# Substitutions in a minibinder against the molybdopterin synthase catalytic subunit

Target, the bacterial molybdopterin synthase catalytic subunit: MFRIVRTPIVLERLVRAVRDPAAGAVVVFLGTTRNRNAGRRVVRLEYEAYGRMAAAEMRRLAAEAERRWPIRKVAMAHRIGLVPIGQASVAIAVSAGHRAEAFAACRWLIDRLKAIVPIWKREHFRGGRVWIGPQSGTPSRRPRAARRPSR

Starting binder, 67 residues: RRSRRLREFADELKAEFREFFGDDPDPDFWVDFSFGPDGRITVHVELESDDRLDRLRAEFSRDEFLQ

Predicted complex (target, then binder):
Amino acid sequence: MFRIVRTPIVLERLVRAVRDPAAGAVVVFLGTTRNRNAGRRVVRLEYEAYGRMAAAEMRRLAAEAERRWPIRKVAMAHRIGLVPIGQASVAIAVSAGHRAEAFAACRWLIDRLKAIVPIWKREHFRGGRVWIGPQSGTPSRRPRAARRPSR
Amino acid sequence: RRSRRLREFADELKAEFREFFGDDPDPDFWVDFSFGPDGRITVHVELESDDRLDRLRAEFSRDEFLQ
């Protein structure tokens, strides 16, 4: 499962996509980023072409991870458009026989995907439709509710 | 003992969590464990930094947990 979506990423869908009877470990990363230029309107044809290109790149990264580590399955999703604070913009799931390779492959995929996504947007939307780069934000959220460890 | 193994397992996972979030020099971790059917263990980790909220969910078989 390698998808670009405009809707919330569904964690359980990624877990099911990588579930394997031979896997003793599943690792899922859910990343949030500042919503840079995510509200820009994308023409439907450009969105569909971007989605196919991005999915193909994700499949290539997954295939490379499978060559590097003895993992079972990989799934990735990237949400575009307006992503509310606290909701994931990227998700990567890996299943493997043991936790060491699941973690190693997942970490490598996160790093590769984070490095590539800005380039995908720049190359695909170069005609001035999408600005790539960090945005200077308004003042960050100041109050943060304290969270307690559950154990 | 289960509670002793759980603490040991959490400590083993701390290094992996730091590798995932290593670009944050002092991350706050919140870790929760739950045991499901068939002895499967689910781990939820939440990391907050200035402008990010990253999450990790992991599932391990009973054999992997007891390893």
């Amino acid at each position: 499962m390698f998808r670009i979506v405009r809707t919330p990423i569904v964690l359980e869908r990624l877990v099911r996509a990588v579930r394997d009877p031979a896997a003793g470990a599943v690792v899922v990363f859910l990343g949030t980023t500042r919503n840079r230029n995510a509200g820009r309107r994308v023409v439907r044809l450009e969105y569909e072409a971007y989605g196919r290109m991005a999915a193909a790149e994700m499949r290539r990264l997954a295939a490379e991870a499978e060559r590097r580590w003895p993992i079972r399955k990989v799934a990735m999703a990237h949400r575009i458009g307006l992503v509310p604070i606290g909701q994931a913009s990227v998700a990567i799931a890996v299943s493997a026989g043991h936790r060491a390779e699941a973690f190693a492959a997942c970490r490598w995929l996160i790093d590769r995907l984070k490095a590539i996504v800005p380039i995908w947007k720049r190359e695909h939307f170069r005609g001035g439709r999408v600005w790539i780069g960090p945005q200077s934000g308004t003042p960050s959220r100041r109050p943060r509710a304290a969270r307690r460890p559950s154990r | 003992r289960r509670s002793r193994r759980l603490r040991e397992f959490a400590d083993e996972l701390k290094a992996e969590f730091r590798e995932f979030f290593g670009d944050d020099p002092d991350p706050d971790f919140w870790v929760d464990f739950s045991f499901g059917p068939d002895g499967r263990i689910t781990v939820h980790v939440e990391l907050e930094s200035d402008d990010r909220l990253d999450r990790l969910r992991a599932e391990f078989s009973r054999d992997e947990f007891l390893q």

In the starting model, the binder's third strand paired with the target strand running through V26, V28 and L30. The binder's first helix lay against target R99, F103 and R107, and its second helix met target G24, H98 and R99. All structures and all gains or losses in binding were computed, and none was checked experimentally.

Each mutant was built on and compared with the reference, the best design up to that point. Residues belong to the binder unless marked as the target's.

## D32K/S61P

D32, in the first strand, had no lasting target contact, while loop residue S61 rested on target G24 and shared a backbone hydrogen bond with it. The mutant ranked far worse and could not be placed reliably. Proline lacks an amide hydrogen and may have disrupted that pairing, although neither substitution was tested alone.

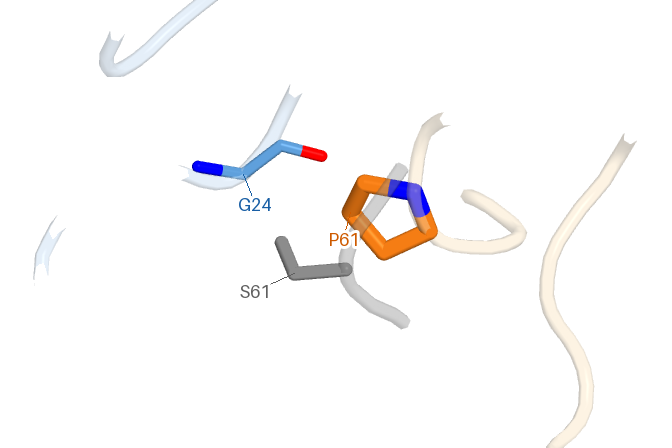
S61P beside target G24, with the old side chain gray, the new one orange and the target's residues blue. The close-ups each come from a single predicted structure, whose polar contacts are dashed; some don't hold up in repeat predictions, and the text doesn't count them.

## E16L/R52S/L53I

Helix residue E16 touched target F103. On the third strand, R52 sat near the similarly charged target K114, and the L53 backbone hydrogen-bonded to target T32. The ranking was essentially unchanged, so the reference stayed. L16 contacted target R99 and F103, I53 reached target R34, and S52 only grazed the surface. Lost contacts at D54, R55 and L56 may have offset any gain.

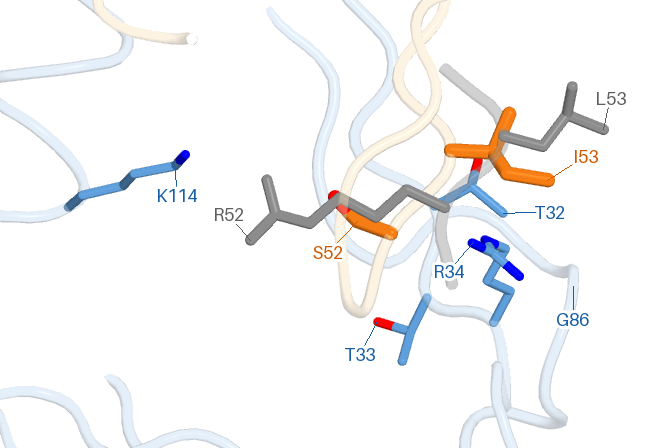
L53I and R52S with target T32, R34 and K114.

## L53I

L53, bonded through its backbone to target T32, was next replaced alone. The calculation had no real preference, and leucine stayed. I53 held target T32 through its backbone and added packing against target R34, apparently to little effect.

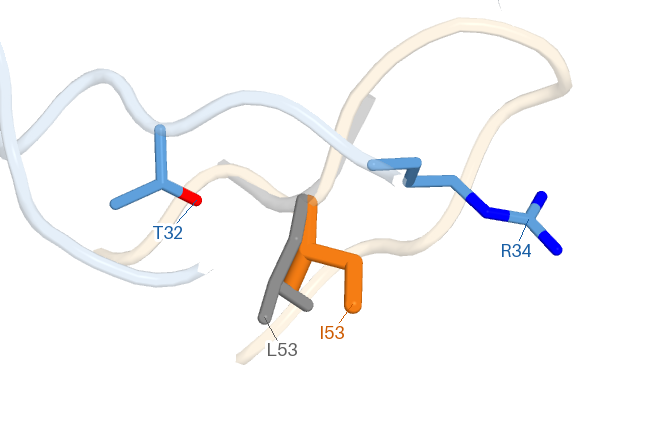
L53I near target T32 and R34, with the old binder laid onto the new pose.

## E16L/F33W/D54L

E16 lay against target F103, and F33 in the first strand had no consistent partner. D54 touched target F29 and hydrogen-bonded to the backbone of target T32. This combination was disfavored by the calculation and gave no dependable pose. Leucine cannot make aspartate's side-chain hydrogen bond, and tryptophan might crowd the binder's fold, but the cause was not isolated.

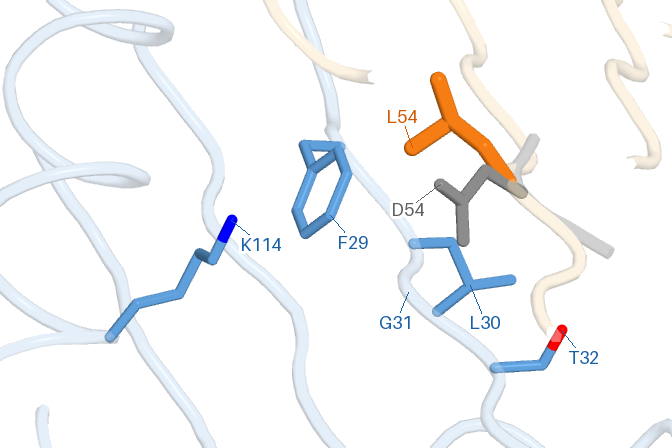
D54L with target F29, T32 and K114.

## S61A

This substitution removed the hydroxyl of S61, the residue paired with target G24. It was expected to hurt greatly, and no credible complex emerged. Alanine can make the same backbone bond, so the hydroxyl may have helped shape the loop.

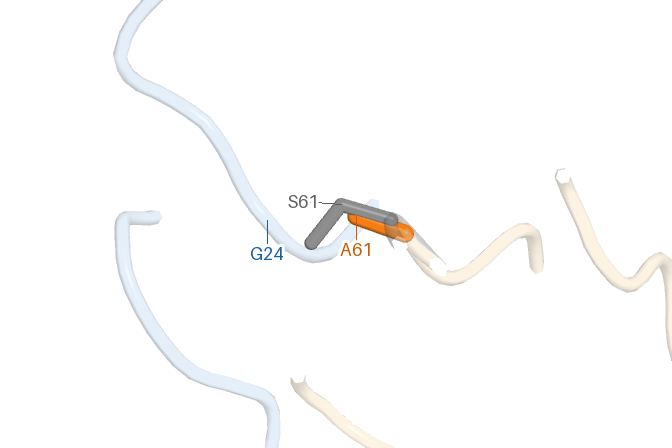
S61A next to target G24.

## E59I

E59, on the third strand, formed a salt bridge with target R19 and a backbone hydrogen bond with target V26. Isoleucine ranked far worse, leaving the binder's placement uncertain. Losing the acid may have been costly while binder R40 sat close to the positive target R19.

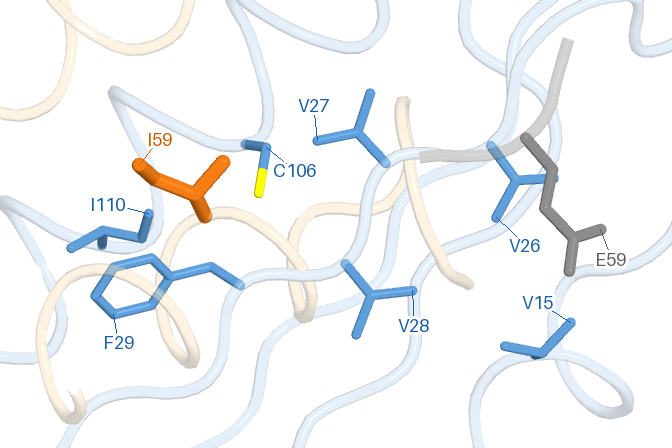
E59I laid onto the earlier design's pose, with target V15, V26 and V28.

## L56F/R57Y/E59I

L56 touched target V27, F29 and F103, R57 met target L11 and formed a salt bridge with target E12, and E59 paired with target R19. The triple mutant ranked better and became the reference.

F56 packed against target F29 and I110, Y57 against target L11, and I59 against target V15. Both salt bridges disappeared, as did the contacts of F20 and F21 with target F29, but the backbone bonds to target V26 and V28 survived. R40 also no longer sat near target R19. Nonpolar packing and reduced repulsion plausibly outweighed the losses. Since E59I alone had been strongly disfavored, its effect appeared to depend on its neighbors.

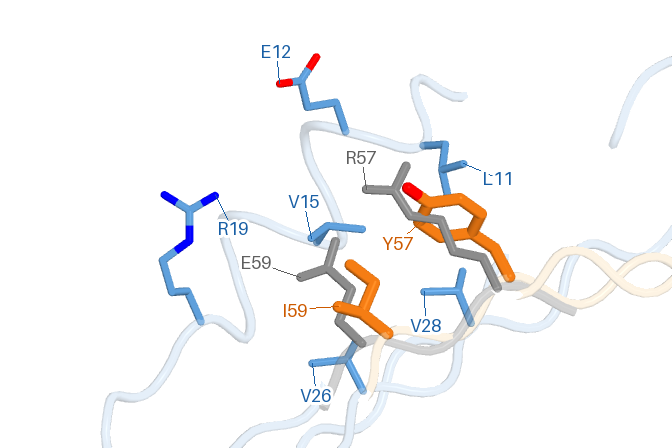
R57Y and E59I with target L11, E12, V15 and R19.

## S61A on the L56F/R57Y/E59I background

S61 still paired with target G24 when alanine was tried again. The mutant ranked worse. A61 kept both the backbone bond and the packing, so the contacts did not explain the preference for serine.

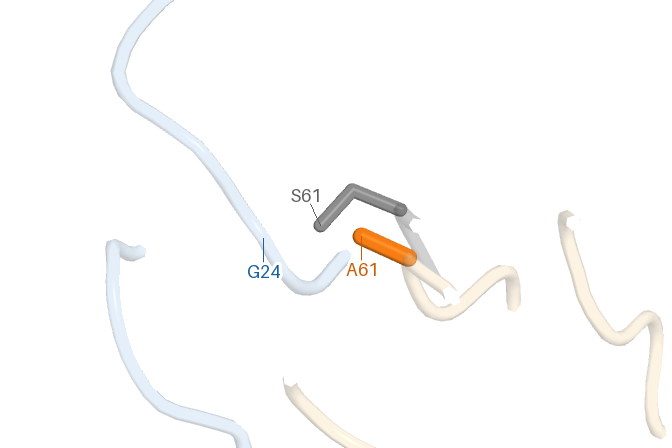
S61A and target G24.

## E48D/R55Y/F56A

E48, in the second strand, packed against target R34 and formed a salt bridge with it. R55 paired with the backbone of target L30, and F56 touched target F29 and I110. The calculation disfavored these substitutions. D48 kept only the salt bridge, Y55 added packing on target L30 and T32, and A56 scarcely reached target V28. Removing the ring at 56 probably left a gap, even though F20 and F21 regained contact with target F29.

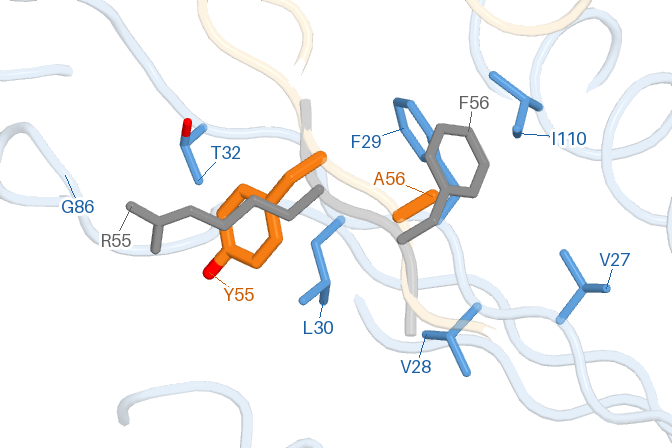
R55Y and F56A with target V28, F29, L30, T32 and I110.

## E16L/F56L/I59L

Leucines replaced E16, which touched target F103, F56, which touched target F29 and I110, and I59, which touched target V15. The result ranked far worse, with no trustworthy pose. It lacked both the ring at 56 and the strand-favoring beta branch at 59, either of which may have mattered. A contribution from E16L could not be excluded.

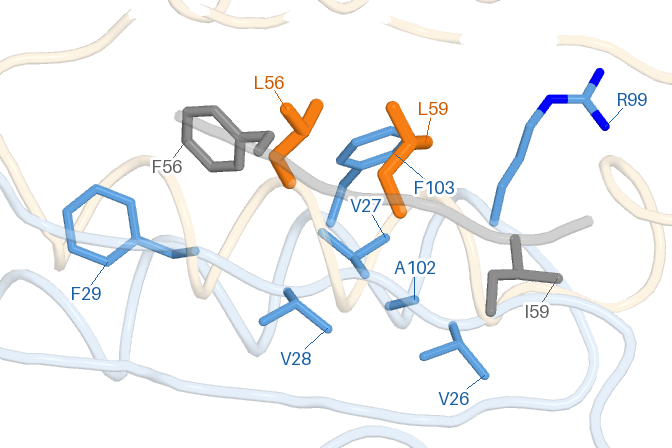
F56L and I59L laid onto the earlier design's pose, with target V26, V27, F29 and F103.

## Q67R

The C-terminal Q67 only brushed target R99. Arginine was favored by the calculation and carried forward. R67 lay against target H98 and hydrogen-bonded to it, suggesting that the longer side chain secured this end of the interface.

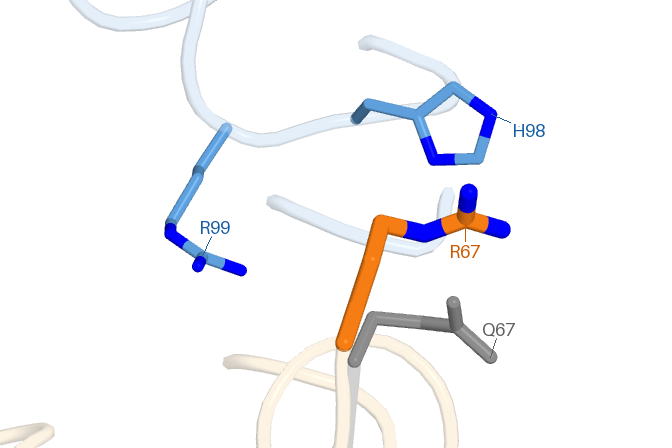
Q67R with target H98 and R99.

## E16D/E64A/R67L

In this reference, E16 touched target F103 and formed a salt bridge with target R107. E64, in the second helix, hydrogen-bonded to target H98 and R99 and paired with the latter's charge, while R67 held target H98. Together the substitutions were expected to hurt severely.

The binder shifted, D16 switched its salt bridge to target R99, A64 retained only packing on target G24, and L67 had no stable contact. Dismantling the polar network around target H98 and R99 was a likely cause, though no single substitution could be blamed.

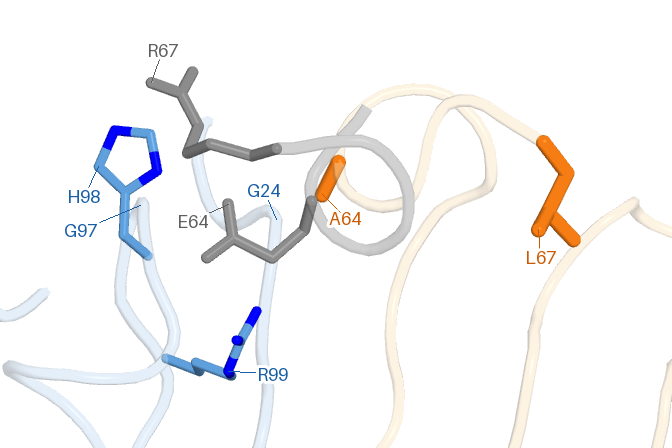
E64A and R67L with target G24, H98 and R99.

## L53I on the Q67R background

L53 again contacted target T32 through its backbone. Isoleucine ranked about level with the reference and was not adopted. It reached target R34 as before, reinforcing the impression that this extra packing mattered little.

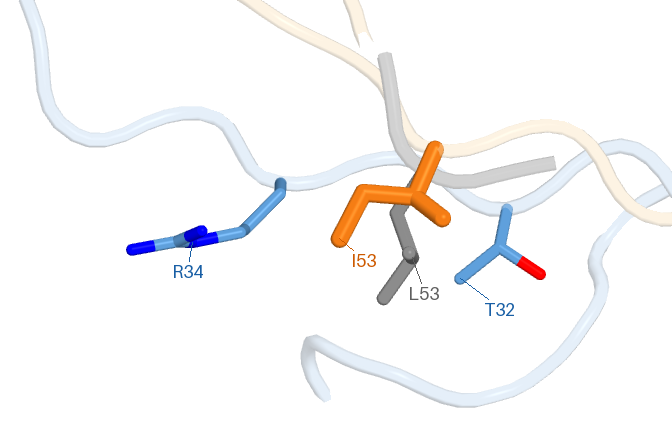
L53I with target T32 and R34.

## E12D

Binder E12, in the first helix, formed a salt bridge with target R99. Shortening it was disfavored by the calculation. D12 kept the bridge, so the contacts offered no explanation, though aspartate's poorer fit to helices could have contributed.

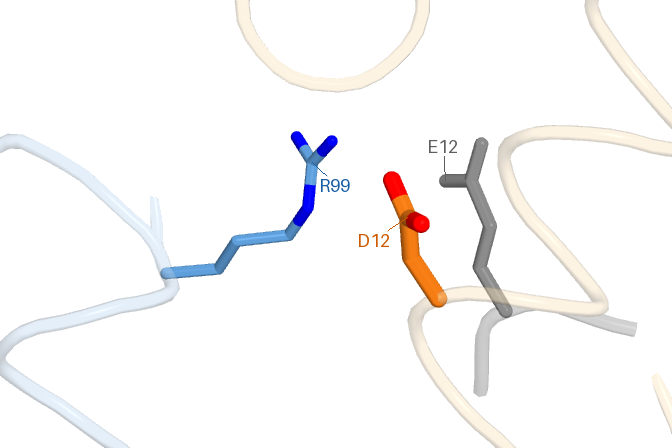
Binder E12D opposite target R99.

## E19D/Y57F

Helix residue E19 leaned on target R107, while Y57 touched target L11 and paired with the backbone of target V28. This mutant ranked worse. D19 gained a salt bridge and a backbone hydrogen bond to target R107, and F57 added packing on target V15 and V28. However, E16 lost its own bridge to target R107, and L53 lost a hydrogen bond to target T32. Those losses, or another aspartate in the helix, may have outweighed the gains.

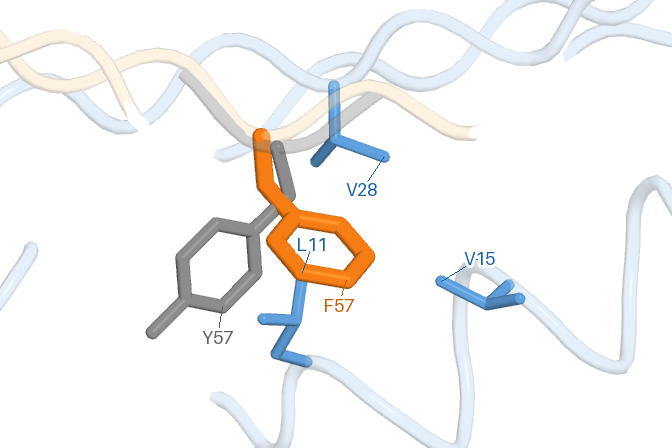
Y57F with target L11, V15 and V28.

## F17Y/F56V

F17, in the first helix, contacted target F103, and F56 contacted target F29 and I110. The calculation strongly disfavored the pair. In a shifted pose, Y17 still met target F103, but V56 only skimmed the surface. As with alanine, the side chain at 56 was probably too small, although the new hydroxyl at 17 may also have been costly.

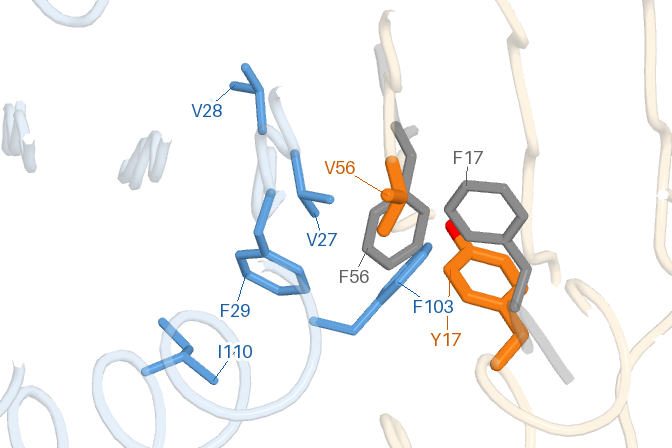
F56V and F17Y with target V27, F29, F103 and I110.

## R1S/D54Q

The N-terminal R1 had no persistent target contact, and D54 rested on target F29. These substitutions were expected to help, and both were kept. S1 remained free and Q54 still touched target F29, but the pose moved, and L53 traded a hydrogen bond to target T32 for packing on target T32 and R34. Glutamine may suit a strand better than aspartate, but the contacts did not reveal which substitution mattered.

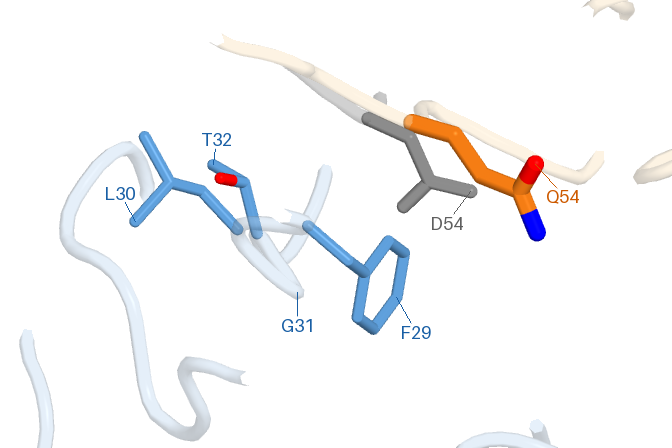
D54Q with target F29, L30, G31 and T32.

## The design with R1S/D54Q/L56F/R57Y/E59I/Q67R

The best design overall ranked far better than the starting binder, and its interface was predicted with confidence.

Final sequence: SRSRRLREFADELKAEFREFFGDDPDPDFWVDFSFGPDGRITVHVELESDDRLQRFYAIFSRDEFLR

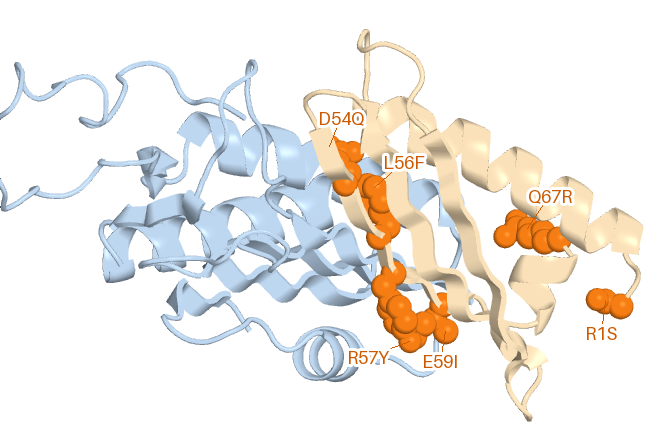
The final complex, with the target pale blue, the binder pale orange and the substituted side chains as orange spheres.

## What the predictions favored

The preferred binder paired its third strand and the following loop with the backbone of target G24, V26, V28 and L30. Along that strand, the predictions favored aromatic F56 against target F29 and Y57 against target L11, V15 and V28, introduced together with beta-branched I59. Neutral Q54 was favored alongside S1, and position 53 accepted leucine or isoleucine. Nonpolar L13, F17, F20 and F60 covered target F103, though none was varied alone.

Around this core, the predictions favored long polar side chains: glutamates at 12 and 64 for target R99, glutamate at 16 for target R107, and arginine at 67 for target H98. Serine was preferred at 61 in both backgrounds tested.

The calculations argued against shortening E12 or introducing I59 alone. Combinations that shrank F56, put aspartate in the first helix, or stripped the polar groups from 64 and 67 also ranked worse. Added contacts alone did not ensure better predicted binding.